User: A histidine in a loop of YoaW, a Bacillus protein, marks the site where this 77-residue minibinder is modelled to sit.

The target is: MKRFLLVMVLFCGFFSFGSSAEAYSFPHKLNLTFTGTHVEDIPYSDSNVSHWHIGYKFTIFNAENCKTTIKIQMMHLSGRFMSLSIKDFEGNWPDRTAQDVITLMPRTYRLYFENTEGECKDIRIKGTYGAIPQTYDNFSVFNQR

The starting binder is: MKPKVISSKTYNTTLDIDGSKVNLKITVYRHEDGSLSASVLFKEDSDDVVVVKPEAKRGEDGKPYIVVRVRKAEFDD

A model of the two together, with the target as the first chain:
């Protein structure tokens, strides 16, 4: 069980019902078919970015009777892994609605996919993923629900 | 096209997560369409790895706000 500490910031003076006008545009496309497990490395840049948004926006098909677990993992210097995001997606997820994003310091990251419940063959994952520099407009798209 | 930022405000705070201190610098941006976004800069005080998840939400009254969630990462074992 993972515990988040909550910091709530209320920006007084905003009375708007505007939707997010900008989606995260992750730089790498994925068109994956897998059974069981799959690992997809996340390319990184050596730029002077101190913080990244790392995430994905996927459509999941051909998964009607199973659960797909997607993890954002870090490779620790010890050679072990840390799962910094773990999300379960039951069944099919249309229109890139299977998504997550977290803010992290520059390190080596990967995506890990696993059919964790039920048995499906040839699960299809399509969409975008990767790391983008933290800018003033990248956060709101993934966090408006 | 992305709505332009029209104002911002910066908040500084320090969290203690199981003995590890995490310094956060949260900048909240207001956009022309009334939406909010945020940048979070943080500094880990130790060798612990920290996960930060900023979220833009709306309350039941329709008012936008920012939540920043923070936790320590654990090894997969």
């Amino acid at each position: 069980m993972k515990r988040f500490l909550l910091v709530m910031v209320l920006f007084c003076g905003f009375f708007s019902f505007g939707s997010s006008a900008e989606a995260y545009s992750f730089p790498h496309k994925l068109n994956l078919t897998f059974t069981g497990t799959h690992v997809e490395d996340i390319p990184y840049s050596d730029s002077n970015v101190s913080h990244w948004h790392i995430g994905y926006k996927f459509t999941i098909f051909n998964a009607e009777n199973c659960k797909t677990t997607i993890k954002i993992q870090m490779m620790h210097l010890s050679g072990r892994f840390m799962s910094l995001s773990i999300k379960d997606f039951e069944g099919n997820w249309p229109d890139r609605t299977a998504q997550d994003v977290i803010t992290l310091m520059p390190r080596t990251y990967r995506l890990y996919f696993e059919n964790t419940e039920g048995e499906c063959k040839d699960i299809r994952i399509k969409g975008t993923y990767g790391a983008i520099p933290q800018t003033y407009d990248n956060f709101s798209v993934f966090n408006q629900r | 096209m992305k709505p332009k930022v029209i104002s911002s405000k910066t908040y500084n705070t320090t969290l203690d997560i199981d003995g590890s201190k995490v310094n956060l610098k949260i900048t909240v941006y207001r956009h022309e369409d009334g939406s909010l976004s945020a940048s979070v800069l943080f500094k880990e005080d130790s060798d612990d790895v920290v996960v930060v998840k900023p979220e833009a939400k709306r309350g039941e009254d329709g008012k936008p706000y920012i939540v920043v969630r923070v936790r320590k990462a654990e090894f997969d074992d």

How do they fit together?

Expert: All structures and outcomes here are computed, and none is measured. That histidine, target H51, meets binder L41 and F42. The binder's fourth strand pairs with the target strand around T103, its first and fifth strands hold the target's hydrophobic N-terminal stretch, and its tail lies along target R80 to S83.

User: What does G34N do?

Expert: Predicted affinity decreases sharply. Binder G34, in the third strand, only grazes target S16, and the candidate cannot be placed reliably. The backbone may need glycine's flexibility here, but the contacts do not settle it.

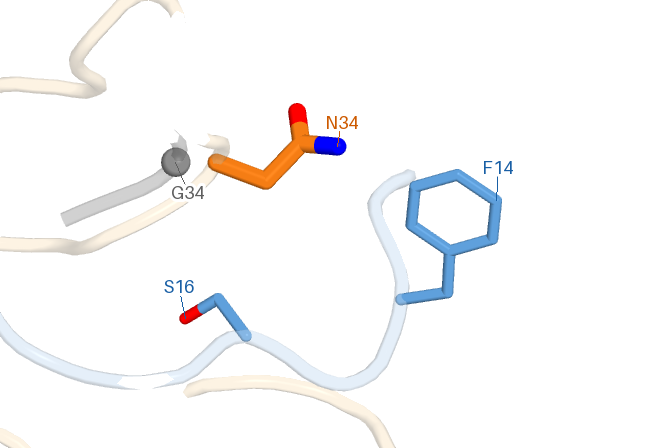
G34N near target F14 and S16, with the old residue gray, the new one orange and target residues blue. Dashes in these pictures mark polar contacts in a single prediction; a bond that most other predictions lack is treated as absent in the text.

User: And V51L?

Expert: Computed binding goes down. Binder V51, in the fourth strand, nestles against target L84, I102 and L104. Leucine is also hydrophobic but yields no dependable pose, suggesting that this patch suits a shorter, beta-branched side chain.

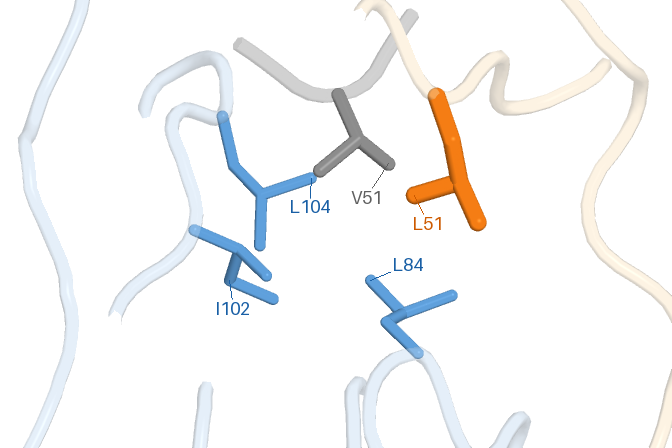
V51L beside target L84, I102 and L104.

User: What about I17L together with S39V?

Expert: Predicted affinity increases, and this candidate becomes the baseline. In the binder's third strand, S39 touches target Q134, whereas valine also reaches T135 and Y136. In its first strand, I17 rests on target L5, while leucine finds no lasting partner. The pose shifts, bringing binder I26, L36 and K63 against the target's N-terminal stretch. Valine's added nonpolar surface plausibly helps, but neither mutation is tested alone.

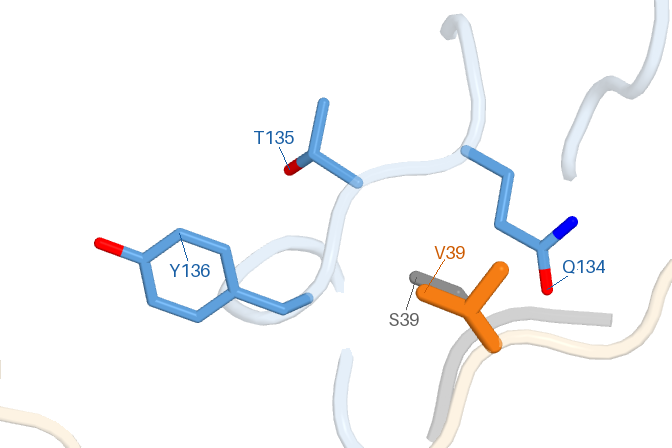
S39V with target Q134, T135 and Y136.

User: How does F42Q fare?

Expert: It is strongly disfavored by the calculation. Binder F42, in a loop, lies against target H51, T103 and L104, and its backbone hydrogen-bonds to H51. With glutamine the complex is uncertain, probably because a flexible polar chain cannot replace the ring's broad face.

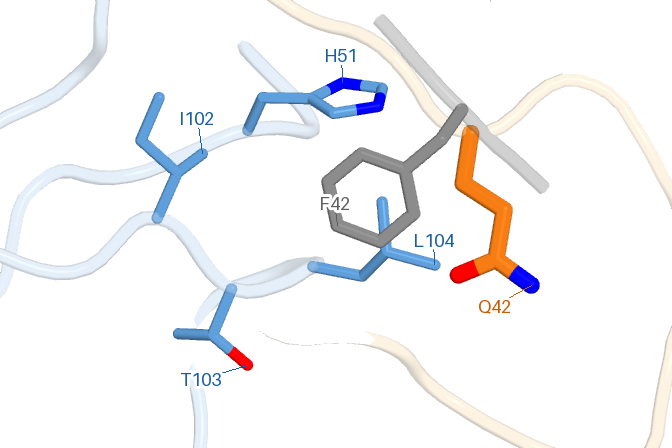
F42Q overlaid on the baseline pose, with target H51, I102, T103 and L104.

User: What happens with L15H?

Expert: Predicted affinity is much lower. Binder L15, in the first strand, has no consistent target partner in this baseline, and the candidate has no reliable pose, so contacts do not explain the loss. Histidine might disturb the binder's own packing.

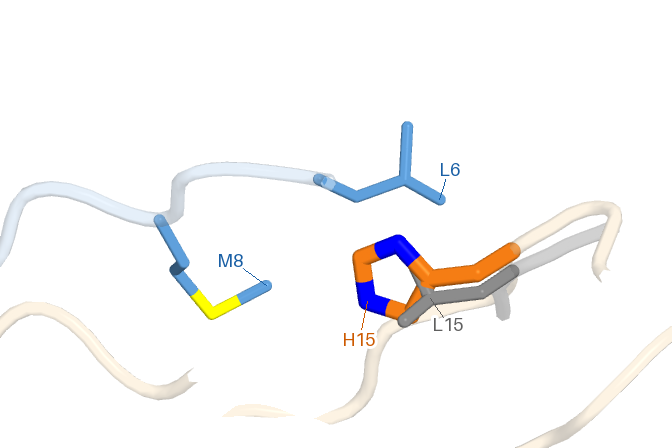
L15H superimposed on the baseline pose, near target L6 and M8.

User: And Y11L with R30F?

Expert: The pair is computed to be very unfavorable. Binder Y11, in the first strand, leans on target L10, while binder R30, in the second, skims target C12, G13 and F14. The new arrangement is uncertain, and losing the tyrosine ring, the charge or both could be responsible.

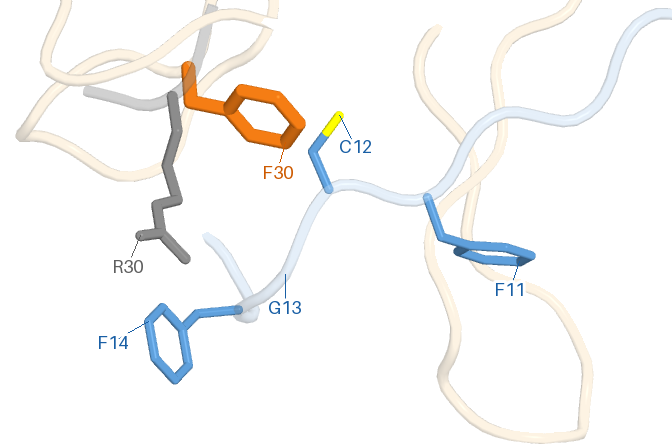
R30F placed on the baseline pose, with target F11, C12, G13 and F14.

User: What does V39P give?

Expert: Computed binding goes down steeply. Binder V39 covers target Q134 to Y136, and proline leaves no trustworthy pose. It lacks a backbone amide hydrogen and restricts the chain, so it probably distorts the third strand.

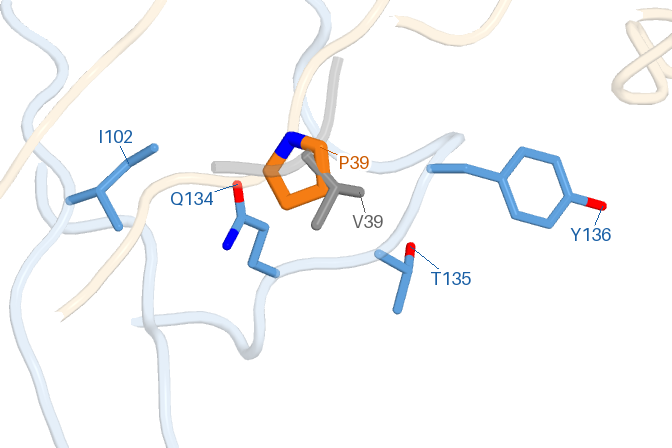
V39P overlaid on the baseline pose, with target I102, Q134, T135 and Y136.

User: How about E44W?

Expert: Predicted affinity decreases greatly. Binder E44, in a loop, forms a salt bridge with target R107. Tryptophan removes the charge and adds bulk, either of which may explain why the candidate has no clear placement.

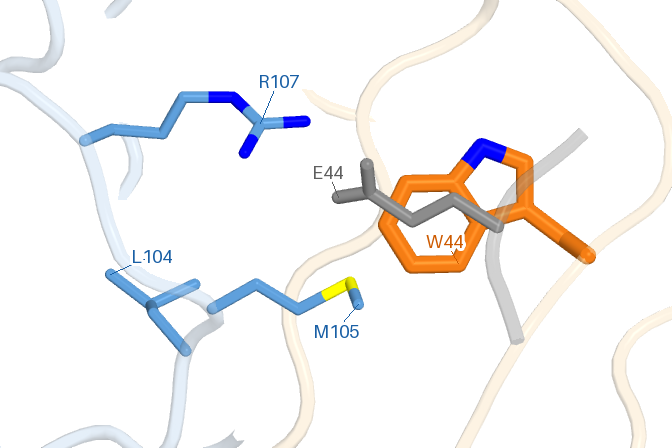
E44W beside target L104, M105 and R107.

User: And R58K?

Expert: The calculation strongly disfavors it. Binder R58, in the fourth strand, lies against target F15, and the lysine candidate's pose is unresolved. Since the charge is retained, arginine's flat guanidinium group, well suited to aromatic rings, may be what matters.

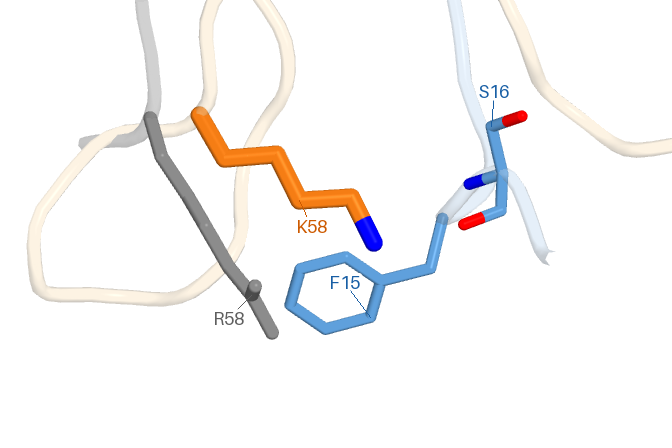
R58K superimposed on the baseline pose, near target F15 and S16.

User: What comes of S37A?

Expert: Predicted affinity is far lower. Binder S37, in the third strand, hydrogen-bonds to the backbone of target Y136. Alanine lacks the hydroxyl and gives no dependable pose, suggesting that this bond helps position the target loop.

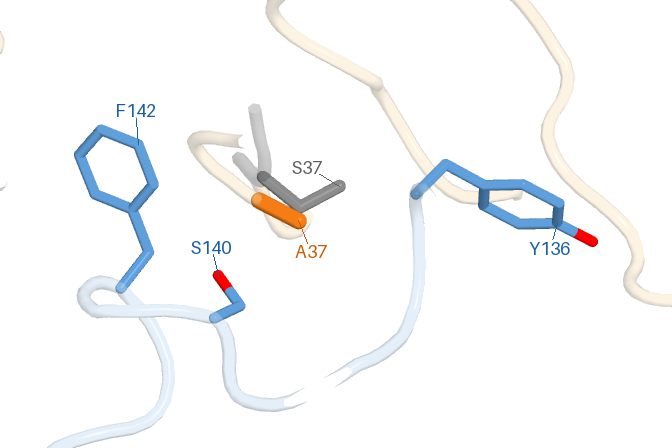
S37A placed on the baseline pose, with target Y136, S140 and F142.

User: What about F42W?

Expert: Computed binding goes up, and the mutation joins the baseline. Tryptophan keeps the backbone hydrogen bond to target H51 and the packing against H51, T103 and L104, and it also reaches M105. The larger ring seems to cover this surface more fully. Elsewhere, binder Y11 and T13 gain contacts with the target's N-terminal stretch, while binder I26, V28 and L36 lose some.

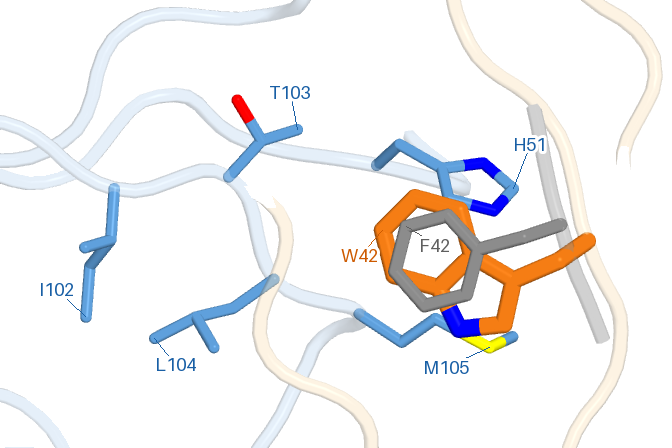
F42W with target H51, I102, T103, L104 and M105.

User: And G34N combined with W42S?

Expert: This candidate is computed to be highly unfavorable. Binder N34 hydrogen-bonds through its backbone to target S16, whereas glycine only brushes target F14 and F15. Binder S42 hydrogen-bonds to target H51 but gives up all of tryptophan's packing. That loss looks costly, although G34N is also disfavored alone, so the blame cannot be divided.

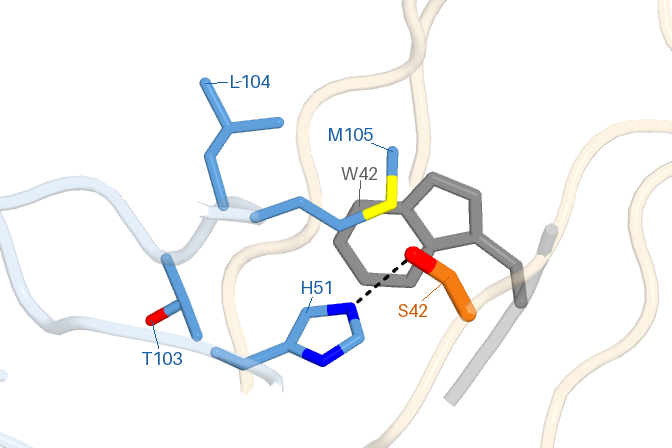
W42S beside target H51, T103, L104 and M105.

User: How does V51Q do?

Expert: Predicted affinity decreases markedly. Glutamine still touches target L84 but loses valine's contacts with I102 and L104, and binder R71 loses its hydrogen bond to the target L84 backbone. A polar amide appears poorly matched to this hydrophobic patch and, like leucine, may be too long.

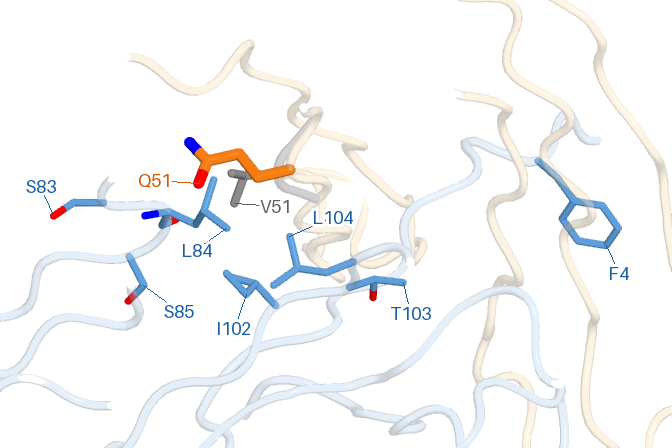
V51Q among target residues including L84, I102 and L104.

User: What does K43R do?

Expert: Computed binding goes down a long way. Binder K43, in a loop, makes only glancing contact with target M105, and the arginine candidate cannot be positioned with confidence. The contacts offer no explanation.

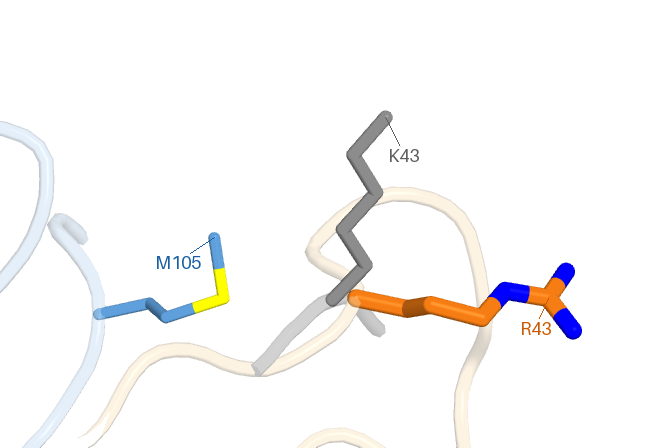
K43R overlaid on the baseline pose, near target M105.

User: And D45S?

Expert: It is favored by the calculation and enters the baseline. Binder D45 hardly reaches target R107, whereas S45 makes a backbone hydrogen bond to it. Because the bond comes from the backbone, serine may help by letting the loop settle differently. Binder A73 also gains contact with target M82, while binder L15, I26 and V28 lose contacts with the target's N-terminal stretch.

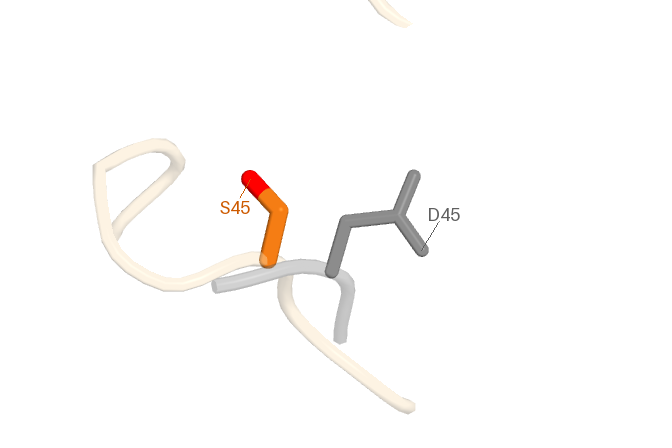
D45S, with no target residue near enough to be drawn.

User: What about L41H?

Expert: Predicted affinity is essentially unchanged, so the baseline keeps leucine. Both side chains rest against target H51 from the binder's third strand, suggesting that this contact tolerates some polarity.

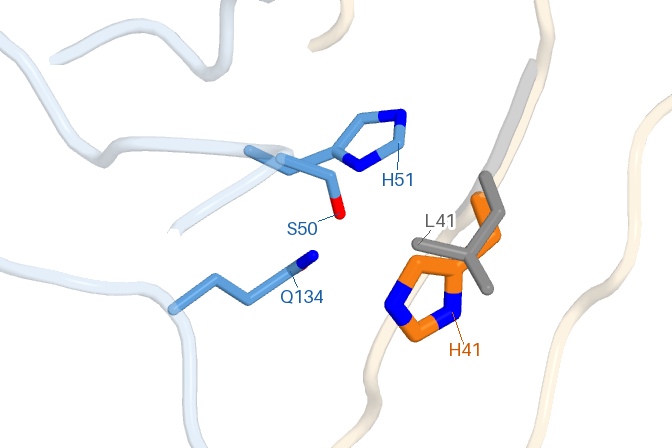
L41H with target S50, H51 and Q134.

User: Which design comes out best overall?

Expert: The one carrying I17L, S39V, F42W and D45S. Its predicted affinity is far higher than the starting binder's, and its interface is modelled with confidence.

Its sequence is: MKPKVISSKTYNTTLDLDGSKVNLKITVYRHEDGSLSAVVLWKESSDDVVVVKPEAKRGEDGKPYIVVRVRKAEFDD

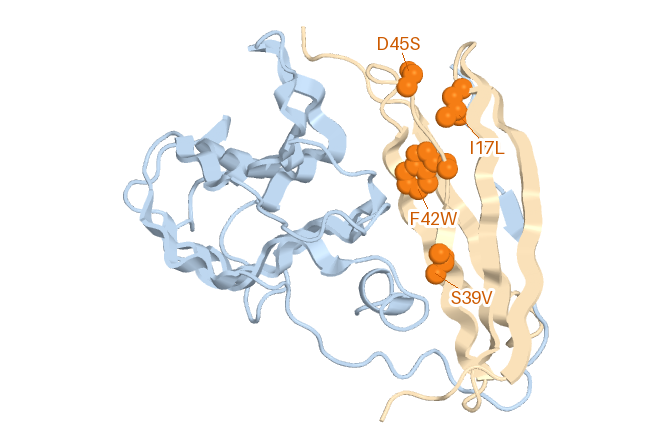
The whole final complex, with the target pale blue, the binder pale orange and side chains that differ from the start as orange spheres.

User: So what does this target want from a binder?

Expert: The predictions favor a large aromatic at binder position 42, spanning target H51 and T103 to M105, with tryptophan ahead of phenylalanine. They favor compact valine at binder position 51, against target L84, I102 and L104. Along the target loop from Q134 to Y136, they prefer a hydroxyl at binder position 37 and support valine at 39, though its gain is shared with I17L. Facing target R107, they favor glutamate at binder position 44 and serine at 45. Backbone pairing by the binder's fourth and fifth strands and its tail completes the modelled interface.

The calculations argue against polar replacements at binder positions 42 and 51, longer side chains at 51, proline at 39 and tryptophan at 44. They also favor leaving binder L15, G34, K43 and R58 alone, since neither sparse target contact nor a conserved charge makes a mutation safe here.